# Shaping a minibinder against a Bifidobacterium antidote protein

The target was an addiction module antidote protein, or possibly one domain of it, from an unclassified Bifidobacterium. The binder was a helical minibinder of 85 residues.

Target sequence: METAMKKPAPTNETFSEFNVSDYLNTKEDAENYLKEVIAEADGIEDEDEATSMIVAALGEVAKAQKKMTSIADRANVGRSSLYKSLKKGANPSFRTVYSALRELFGGASPLLPRQVA

Starting binder sequence: MSIEELLDKLGKFGLNPKGFKKAYEYILKIRDRKEKKKIIREMRRILRLLKKKAKKKIKKKNGNDKDKELIDILQEIEKELDKLE

Here is the predicted structure of the unmutated complex.
């Protein structure tokens, strides 16, 4: 396996990725994670990059909290469509984003200013 | 202390180090700096959340010496990740 010169970087499609969902077990942990990502995105000038980070984080939280089906129902979209829309690089409608926030947190609290300290 | 040894210590605080260890091993093997940076950024994000959680427990006086030790270990892991960048 140690053939660093001959291999392009392996993709992580089959290899164990760092699985953030292991650390998002409670609603509070998931909300704090999303707030961290949003705070990071606020410092990013590229609109597509900043948006992509937040969308992907929302997808990770939705998966960790096992809310994909209920979010899809609330947003009136198919599950497969929701899954694709909450991936890096996607551009979900605000209705989809807000439906996710309502199912996950009862509202848009993760969008409120992050508390310092 | 090596990052592997630091990650193993997470177990005594009820934190499974397996994901961090696999990510670290993967980072050492990949050459794609963009992918490497993304993985390190995610690891750092989780480390920060764990530190904040432990600091919050101490502030509320629900924490103890184990929480202080955990914070020290997390900070050392962050320092080791800085060396990979």
């Amino acid at each position: 396996m140690e053939t660093a010169m001959k291999k392009p970087a392996p993709t992580n499609e089959t290899f164990s990725e760092f699985n953030v969902s292991d650390y998002l077990n409670t609603k509070e942990d998931a909300e704090n994670y999303l707030k961290e990502v949003i705070a990071e995105a606020d410092g990013i000038e590229d609109e597509d990059e900043a948006t992509s980070m937040i969308v992907a984080a929302l997808g990770e939280v939705a998966k960790a909290q096992k809310k994909m089906t209920s979010i899809a129902d609330r947003a009136n979209v198919g599950r497969s469509s929701l899954y694709k829309s909450l991936k890096k690089g996607a551009n979900p409608s605000f209705r989809t984003v807000y439906s996710a926030l309502r199912e996950l947190f009862g509202g848009a609290s993760p969008l409120l200013p992050r508390q310092v300290a | 202390m090596s990052i592997e040894e630091l990650l193993d210590k997470l177990g005594k605080f009820g934190l499974n180090p397996k994901g961090f260890k696999k990510a670290y091993e993967y980072i050492l093997k990949i050459r794609d700096r963009k992918e490497k940076k993304k993985i390190i950024r995610e690891m750092r994000r989780i480390l920060r959340l764990l530190k904040k959680k432990a600091k919050k427990k101490i502030k509320k006086k629900n924490g103890n010496d184990k929480d202080k030790e955990l914070i020290d270990i997390l900070q050392e892991i962050e320092k080791e990740l800085d060396k990979l960048e």

The site on the target combined an aromatic and hydrophobic patch (Phe18, Val20, Tyr23, Tyr33 and Val37) with a run of acidic helix residues (Glu28, Asp29, Glu36 and Glu40). The starting binder met the patch with its second and third helices, and the acids with lysines and arginines along the third.

All structures and binding changes here were computed from modelled interfaces, not measured. Each variant was compared with the parent sequence, meaning the best design up to that point. Changes always refer to the binder.

## 1. Ile46Val and Leu49Val

Bearing Ile46Val and Leu49Val, the binder was predicted to bind the target more strongly. Both positions lay in the third helix. Val46 stayed against target Phe18, Val20 and Tyr23 but lost Tyr33, while Val49 kept target Asn32 and Tyr33 and added Asp29. The backbone of binder Gly19 also gained a hydrogen bond to target Tyr23.

Smaller side chains may have let the helix settle closer, although neither change can be credited alone. Both entered the parent sequence.

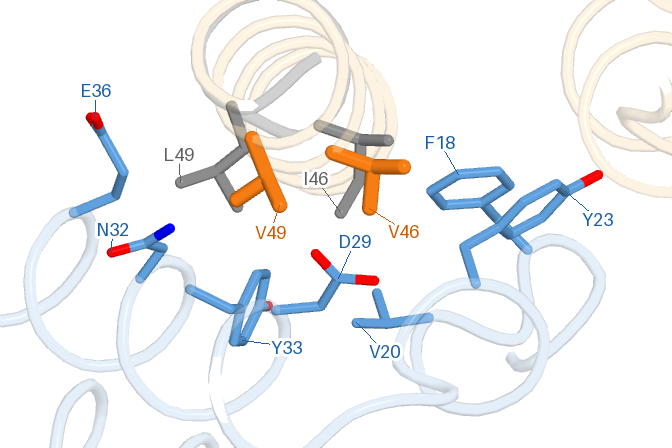
Ile46Val and Leu49Val near target Phe18, Val20, Tyr23, Asp29, Asn32 and Tyr33, with old side chains in gray, new ones in orange and target residues in blue. These views use one predicted model apiece and draw its polar contacts as dashes; the discussion ignores those that don't recur across predictions.

## 2. Val49Ile

Introduced into this binder, Val49Ile was a predicted setback for binding. Valine had touched target Asp29, Asn32 and Tyr33, whereas isoleucine held only Tyr33. A larger residue thus made less contact, suggesting that the extra carbon fitted poorly. Val49 stayed.

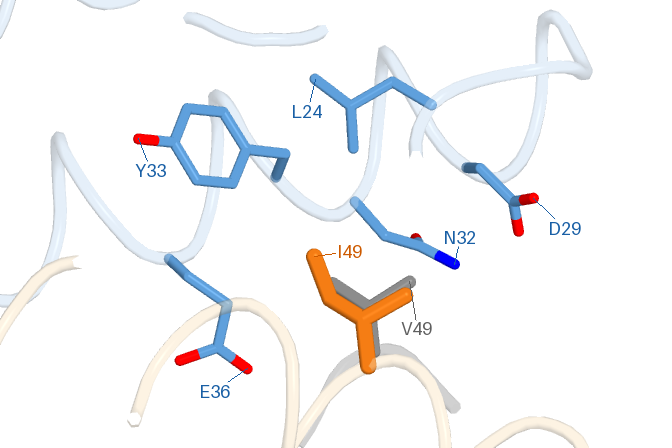
Val49Ile among target Leu24, Asp29, Asn32, Tyr33 and Glu36.

## 3. Lys56Glu

Lys56Glu likely made the binder neither tighter nor looser than the parent sequence. It replaced a salt bridge from the third helix to target Glu28 with a pairing of like charges. That ion pair apparently mattered little, perhaps because water screens charges at the rim of an interface. The change was not kept.

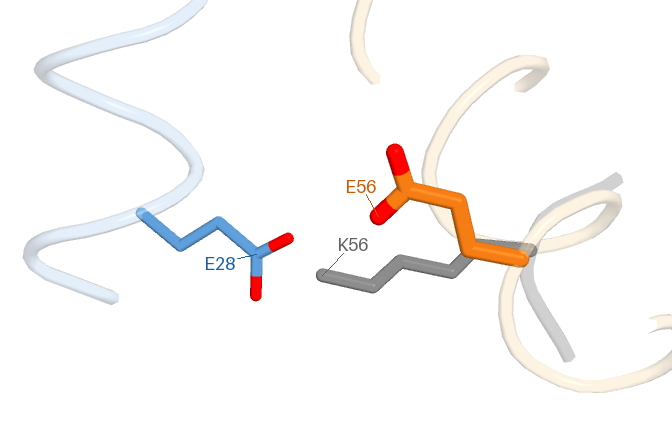
Lys56Glu beside target Glu28.

## 4. Asn16Leu, Lys38Arg and Lys52Glu

Following Asn16Leu, Lys38Arg and Lys52Glu, computed binding to the target was reduced. The loop backbone at position 16 lost its hydrogen bond to target Tyr23, and Glu52 could not sustain the lysine's salt bridge to target Glu36. Arg38 only grazed target Thr14, Phe15 and Lys88. The whole binder also shifted, so the loss could not be assigned to one change. All three were dropped.

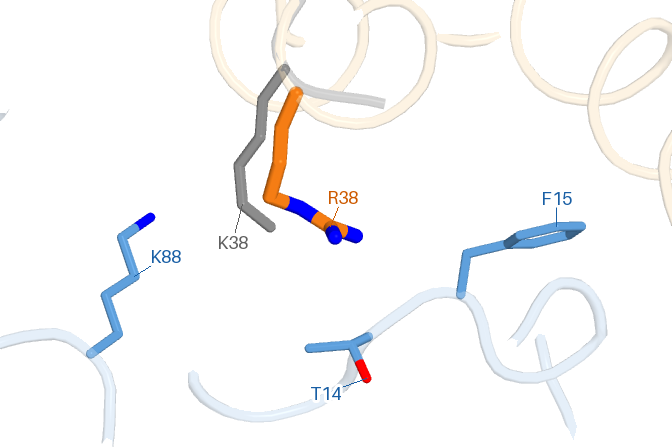
Lys38Arg near target Thr14, Phe15 and Lys88.

## 5. Phe20Ile

Bearing Phe20Ile in its second helix, the binder was expected to bind less strongly. Isoleucine preserved both the packing against target Phe18 and Tyr23 and the backbone hydrogen bond to Tyr23, so the contacts alone did not explain the result. A flat phenyl ring may simply fit these aromatic neighbours better. Phe20 was retained.

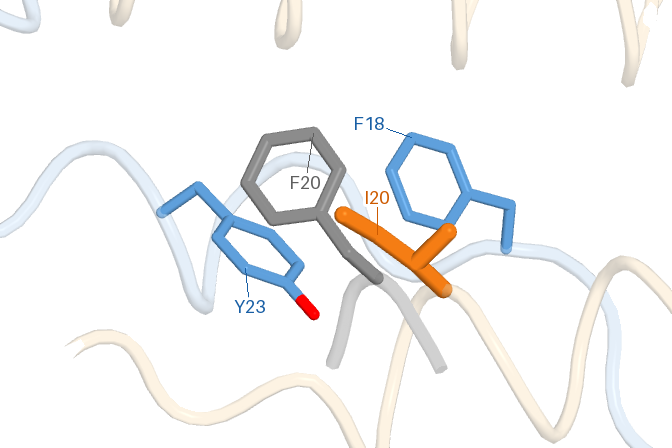
Phe20Ile against target Phe18 and Tyr23.

## 6. Lys18Asn, Lys53Arg and Ile77Leu

Introduced together, Lys18Asn, Lys53Arg and Ile77Leu were a predicted improvement for binding. Arg53 kept the lysine's packing and salt bridge with target Asp29. Asn18 brushed target Tyr23, where lysine had made no lasting contact, and position 77 in the fourth helix remained off the interface.

Arginine's broad guanidinium group pairs well with carboxylates, but the source of the gain was unclear. All three were carried forward.

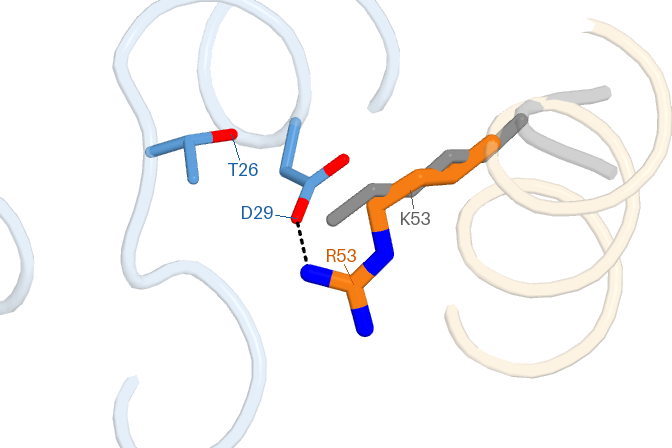
Lys53Arg near target Thr26 and Asp29.

## 7. Val49Arg

Val49Arg likely made the binder far looser than the parent sequence, and the complex could no longer be modelled with confidence. Valine had nestled against target Asp29, Asn32 and Tyr33. Despite the nearby acid, a long, charged side chain probably had no room there, consistent with the result for isoleucine. The change was discarded.

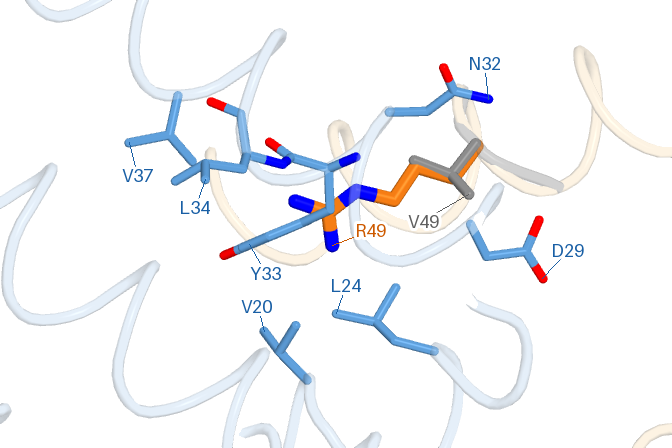
Val49Arg laid onto the earlier design's pose, among target Val20, Leu24, Asp29, Asn32, Tyr33, Leu34 and Val37.

## 8. Asn18His

Following Asn18His, predicted binding was essentially unaltered. Histidine gave up the asparagine's glancing contact with target Tyr23, and the backbone of binder Gly19 lost its hydrogen bond to that residue. Neither seemed essential by itself. The parent sequence kept Asn18.

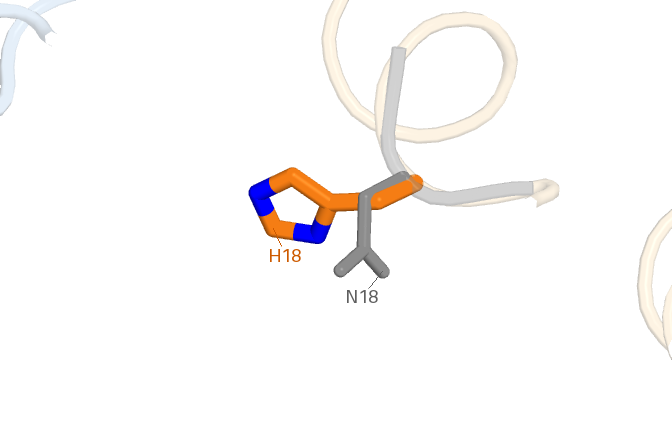
Asn18His, with no target residue close enough to be drawn.

## 9. Phe20Leu, Ala23Ile and Val46Tyr

Bearing Phe20Leu, Ala23Ile and Val46Tyr, the binder was predicted to bind far less strongly, and no reliable binding arrangement emerged. All three original residues had rested on target Phe18, with Phe20 and Val46 also meeting target Tyr23. Removing one ring while enlarging two small side chains probably spoiled this close fit, although the individual effects were inseparable. None was kept.

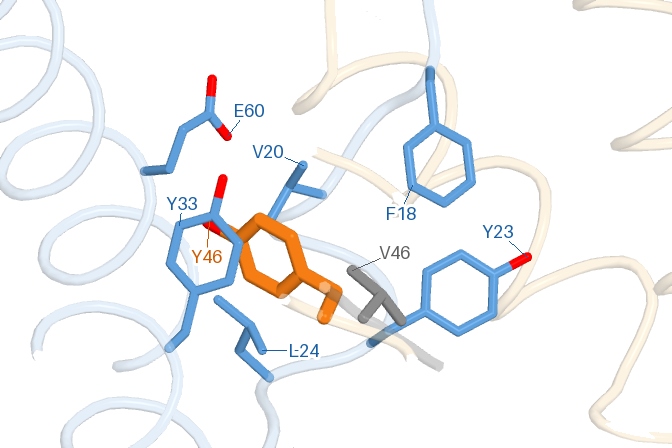
Val46Tyr laid onto the earlier design's pose, near target Phe18, Val20, Tyr23, Leu24 and Tyr33.

## 10. Tyr26Phe and Arg41Glu

Introduced as a pair, Tyr26Phe and Arg41Glu were a setback for modelled binding. Phe26, in the second helix, maintained contact with target Phe15 and added Thr14. Glu41, in the third, put a negative charge beside target Glu40, where arginine had packed and formed a salt bridge. Repulsion was the more plausible cause, though it was not tested alone. Both changes were dropped.

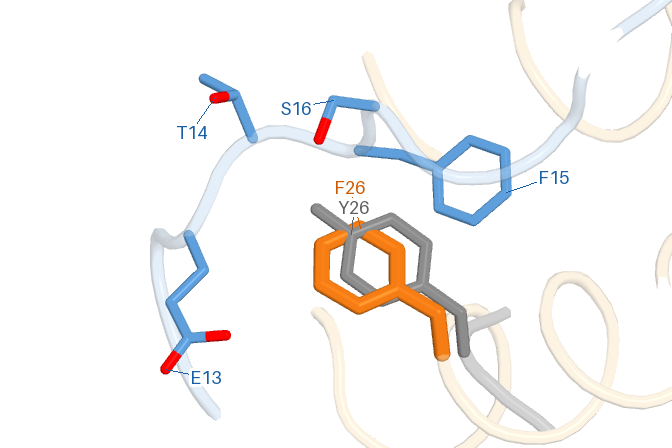
Tyr26Phe near target Glu13, Thr14, Phe15 and Ser16.

## 11. Phe20Leu, Arg45Val and Lys52Arg

Phe20Leu, Arg45Val and Lys52Arg together likely made the binder looser than the parent sequence. Leu20 kept target Phe18 but lost Tyr23. Val45 packed against target Tyr33, Glu36, Val37 and Glu40, without the arginine's hydrogen bond to Tyr33 or salt bridge to Glu40. Arg52 gained a salt bridge to target Glu36 but approached the like charge of target Arg114.

Losing the ring at position 20 may have contributed, as in variant 5. The parent sequence was unchanged.

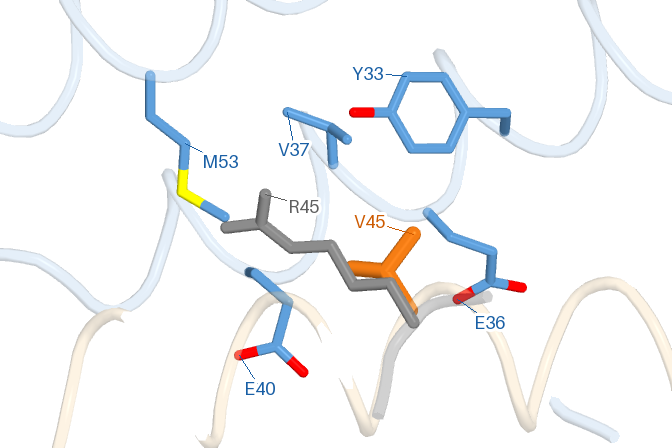
Arg45Val among target Tyr33, Glu36, Val37, Glu40 and Met53.

## 12. Leu15Ile

Following Leu15Ile, predicted binding was enhanced. Leucine, in the loop before the second helix, had made no persistent contact, whereas isoleucine packed against target Tyr23. The two residues are isomers, so the gain presumably came from shape, with branching nearer the backbone presenting nonpolar surface to the ring. Ile15 joined the parent sequence.

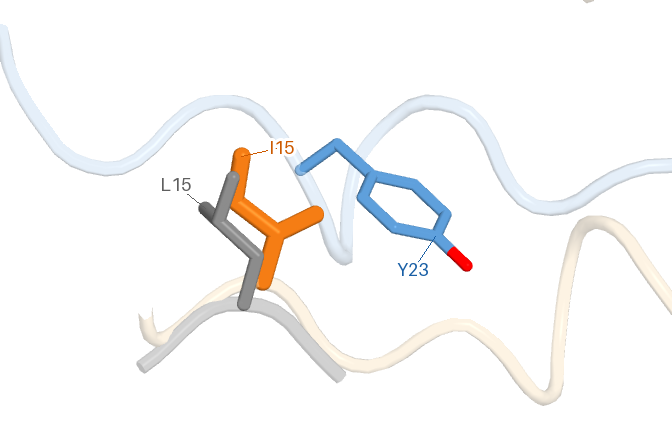
Leu15Ile beside target Tyr23.

## 13. Glu35Val

Bearing Glu35Val, the binder was expected to bind with about the same strength. This glutamate in the third helix had only skimmed target Ser16, and valine made no lasting contact, so the position seemed peripheral. Glu35 remained.

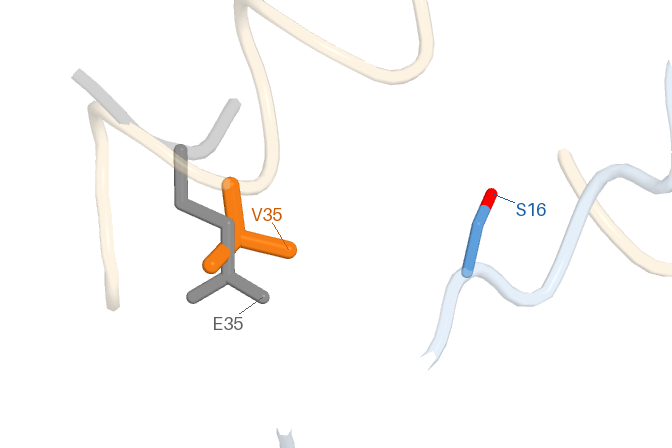
Glu35Val near target Ser16.

## 14. Asn16Tyr

Introduced into this binder, Asn16Tyr was a neutral change for computed binding. Both residues formed a hydrogen bond to target Tyr23 through the backbone, which can survive a side-chain replacement if the loop holds its position. The new ring added no contact and was not adopted.

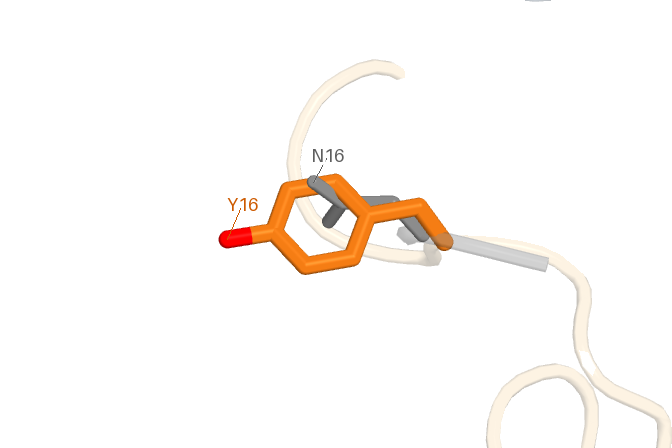
Asn16Tyr, with no target residue near enough to be shown.

## 15. Arg45Leu and Lys61Gly

Arg45Leu and Lys61Gly likely made the binder tighter than the parent sequence. Leu45 gave up the arginine's hydrogen bond to target Tyr33 and salt bridge to Glu40, and packed against target Tyr33, Glu36 and Val37. Binder Arg44 took up a salt bridge to target Glu40, binder Arg41 reached target Met53, and binder Val46 regained target Tyr33.

Leucine plausibly suited this partly nonpolar surface while a neighbour satisfied the acid. Position 61 lay in a loop without target contacts, but an indirect effect of glycine could not be excluded. Both changes were carried forward.

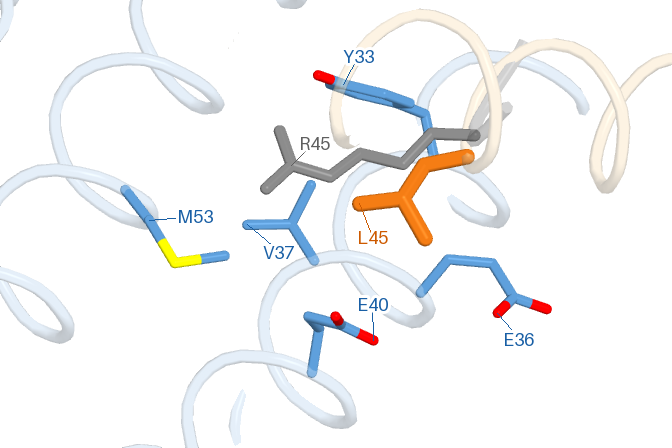
Arg45Leu among target Tyr33, Glu36, Val37, Glu40 and Met53.

## 16. Lys37Arg

Following Lys37Arg, modelled binding was unaltered. This exchange in the third helix conserved the positive charge, and neither side chain engaged the target consistently. Lys37 stayed.

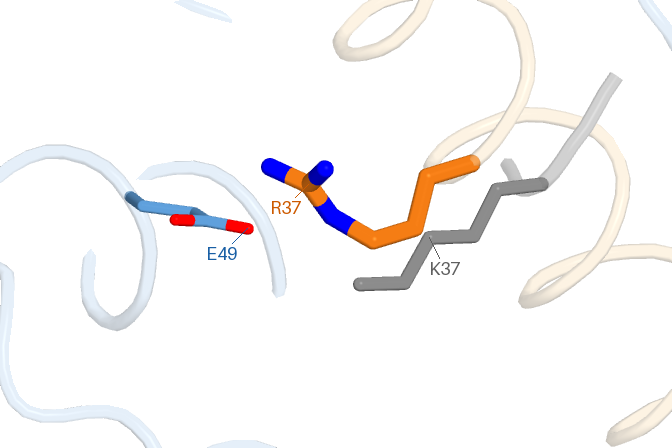
Lys37Arg near target Glu49.

## 17. Ile15Pro, Arg41Leu and Met43Phe

Bearing Ile15Pro, Arg41Leu and Met43Phe, the binder was predicted to bind much less strongly. Pro15 lost the contact with target Tyr23. Leu41 still lay against target Glu40 and Met53 but forfeited a salt bridge to Glu49, while Phe43 met target Phe18 as methionine had.

The binder shifted, breaking the backbone hydrogen bond from its Asn16 to target Tyr23 and pulling its Phe20 off target Phe18. Proline may have distorted the loop, but any of the changes could have contributed. All were rejected.

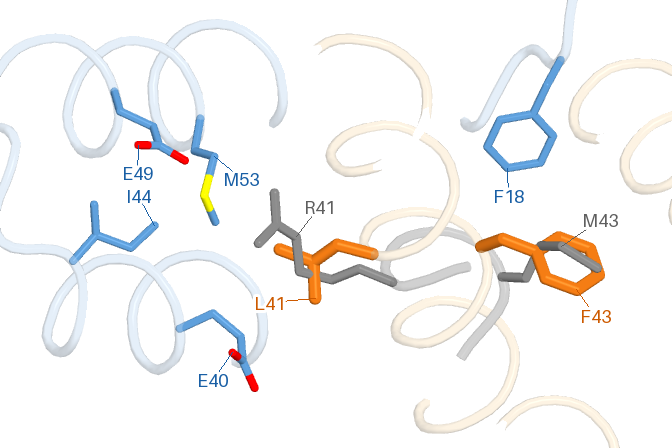
Arg41Leu and Met43Phe near target Phe18, Glu40, Ile44, Glu49 and Met53.

## 18. Phe20His, Leu45Glu and Lys52Arg

Introduced together, Phe20His, Leu45Glu and Lys52Arg were a large predicted setback. The more polar His20 kept target Phe18 but lost Tyr23, as did binder Ile15, Asn16 and Gly19. Glu45 placed a carboxylate against target Tyr33 and Val37, close to the like charge of Glu40. Arg52 again paired with target Glu36 while nearing Arg114.

The lost hold on target Tyr23 and the misplaced acid probably outweighed that new salt bridge. None of the changes was kept.

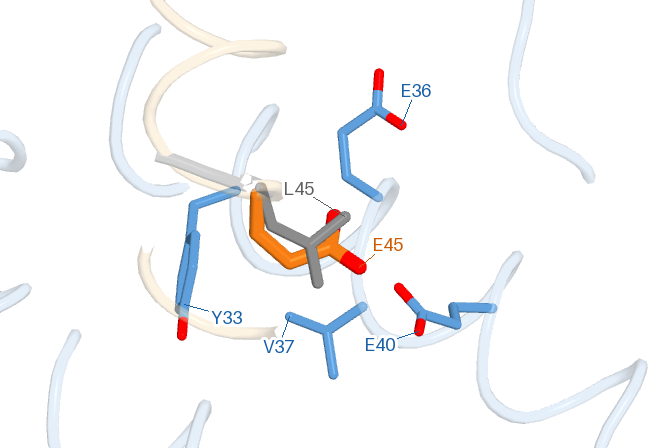
Leu45Glu among target Tyr33, Glu36, Val37 and Glu40.

## 19. Ile15Ala and Phe20Trp

Ile15Ala and Phe20Trp likely made the binder much looser than the parent sequence. The short Ala15 hardly reached target Tyr23. Trp20 still packed against target Phe18 and Tyr23 and formed a hydrogen bond to the latter, but binder Gly19 and Arg53 lost theirs to that tyrosine, and binder Val46 lost target Tyr33.

The bulkier ring may have pushed the surfaces apart, and alanine removed packing that had appeared useful. Their effects were not separated, and both were discarded.

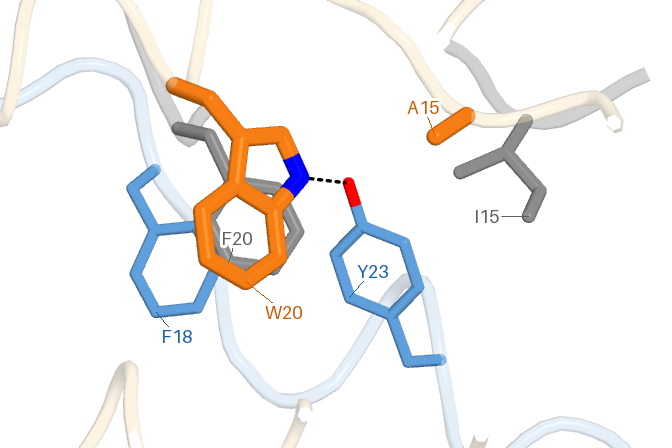
Ile15Ala and Phe20Trp near target Phe18 and Tyr23.

## The final design

The best design overall was variant 15, which was predicted to bind far better than the starting binder and had a confidently modelled interface. It carried Leu15Ile, Lys18Asn, Arg45Leu, Ile46Val, Leu49Val, Lys53Arg, Lys61Gly and Ile77Leu.

Final binder sequence: MSIEELLDKLGKFGINPNGFKKAYEYILKIRDRKEKKKIIREMRLVLRVLKKRAKKKIKKGNGNDKDKELIDILQELEKELDKLE

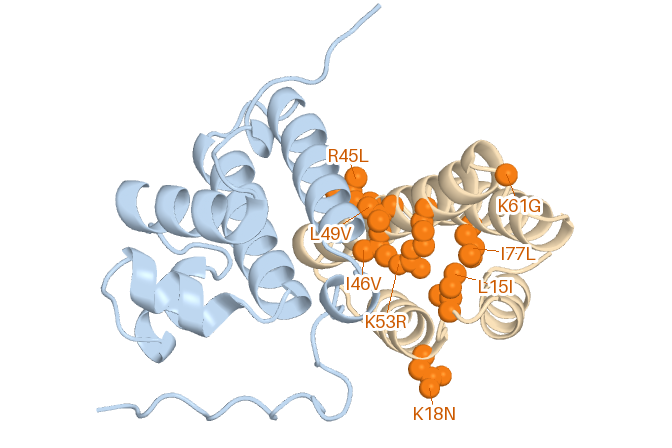
The whole final complex, with the target in pale blue, the binder in pale orange and side chains that differ from the start as orange spheres.

## What this target wants from a binder

The predictions favored a close nonpolar fit around target Phe18, Tyr23 and Tyr33. Binder Ile15 and Phe20 packed against target Tyr23, supported by backbone hydrogen bonds from binder positions 16, 19 and 20, while binder Ala23 and Met43 covered target Phe18. Every variant that replaced Phe20 fared worse, although only isoleucine was tested alone.

Along the binder's third helix, the models favored leucine at position 45 and compact valines at 46 and 49, with the clearest evidence at 49. Around this core, binder Arg41, Arg44, Arg48 and Arg53 paired with target Glu49, Glu40, Glu36 and Asp29. The changes tried alone at binder positions 16, 18, 35, 37 and 56 made little predicted difference.

The predictions argued against enlarging binder position 49 or replacing the phenyl ring at 20. Less directly, from combined changes, they also disfavored added bulk at 23 and 46, proline or alanine at 15, and acidic side chains at 41, 45 and 52, which face the target's own acids.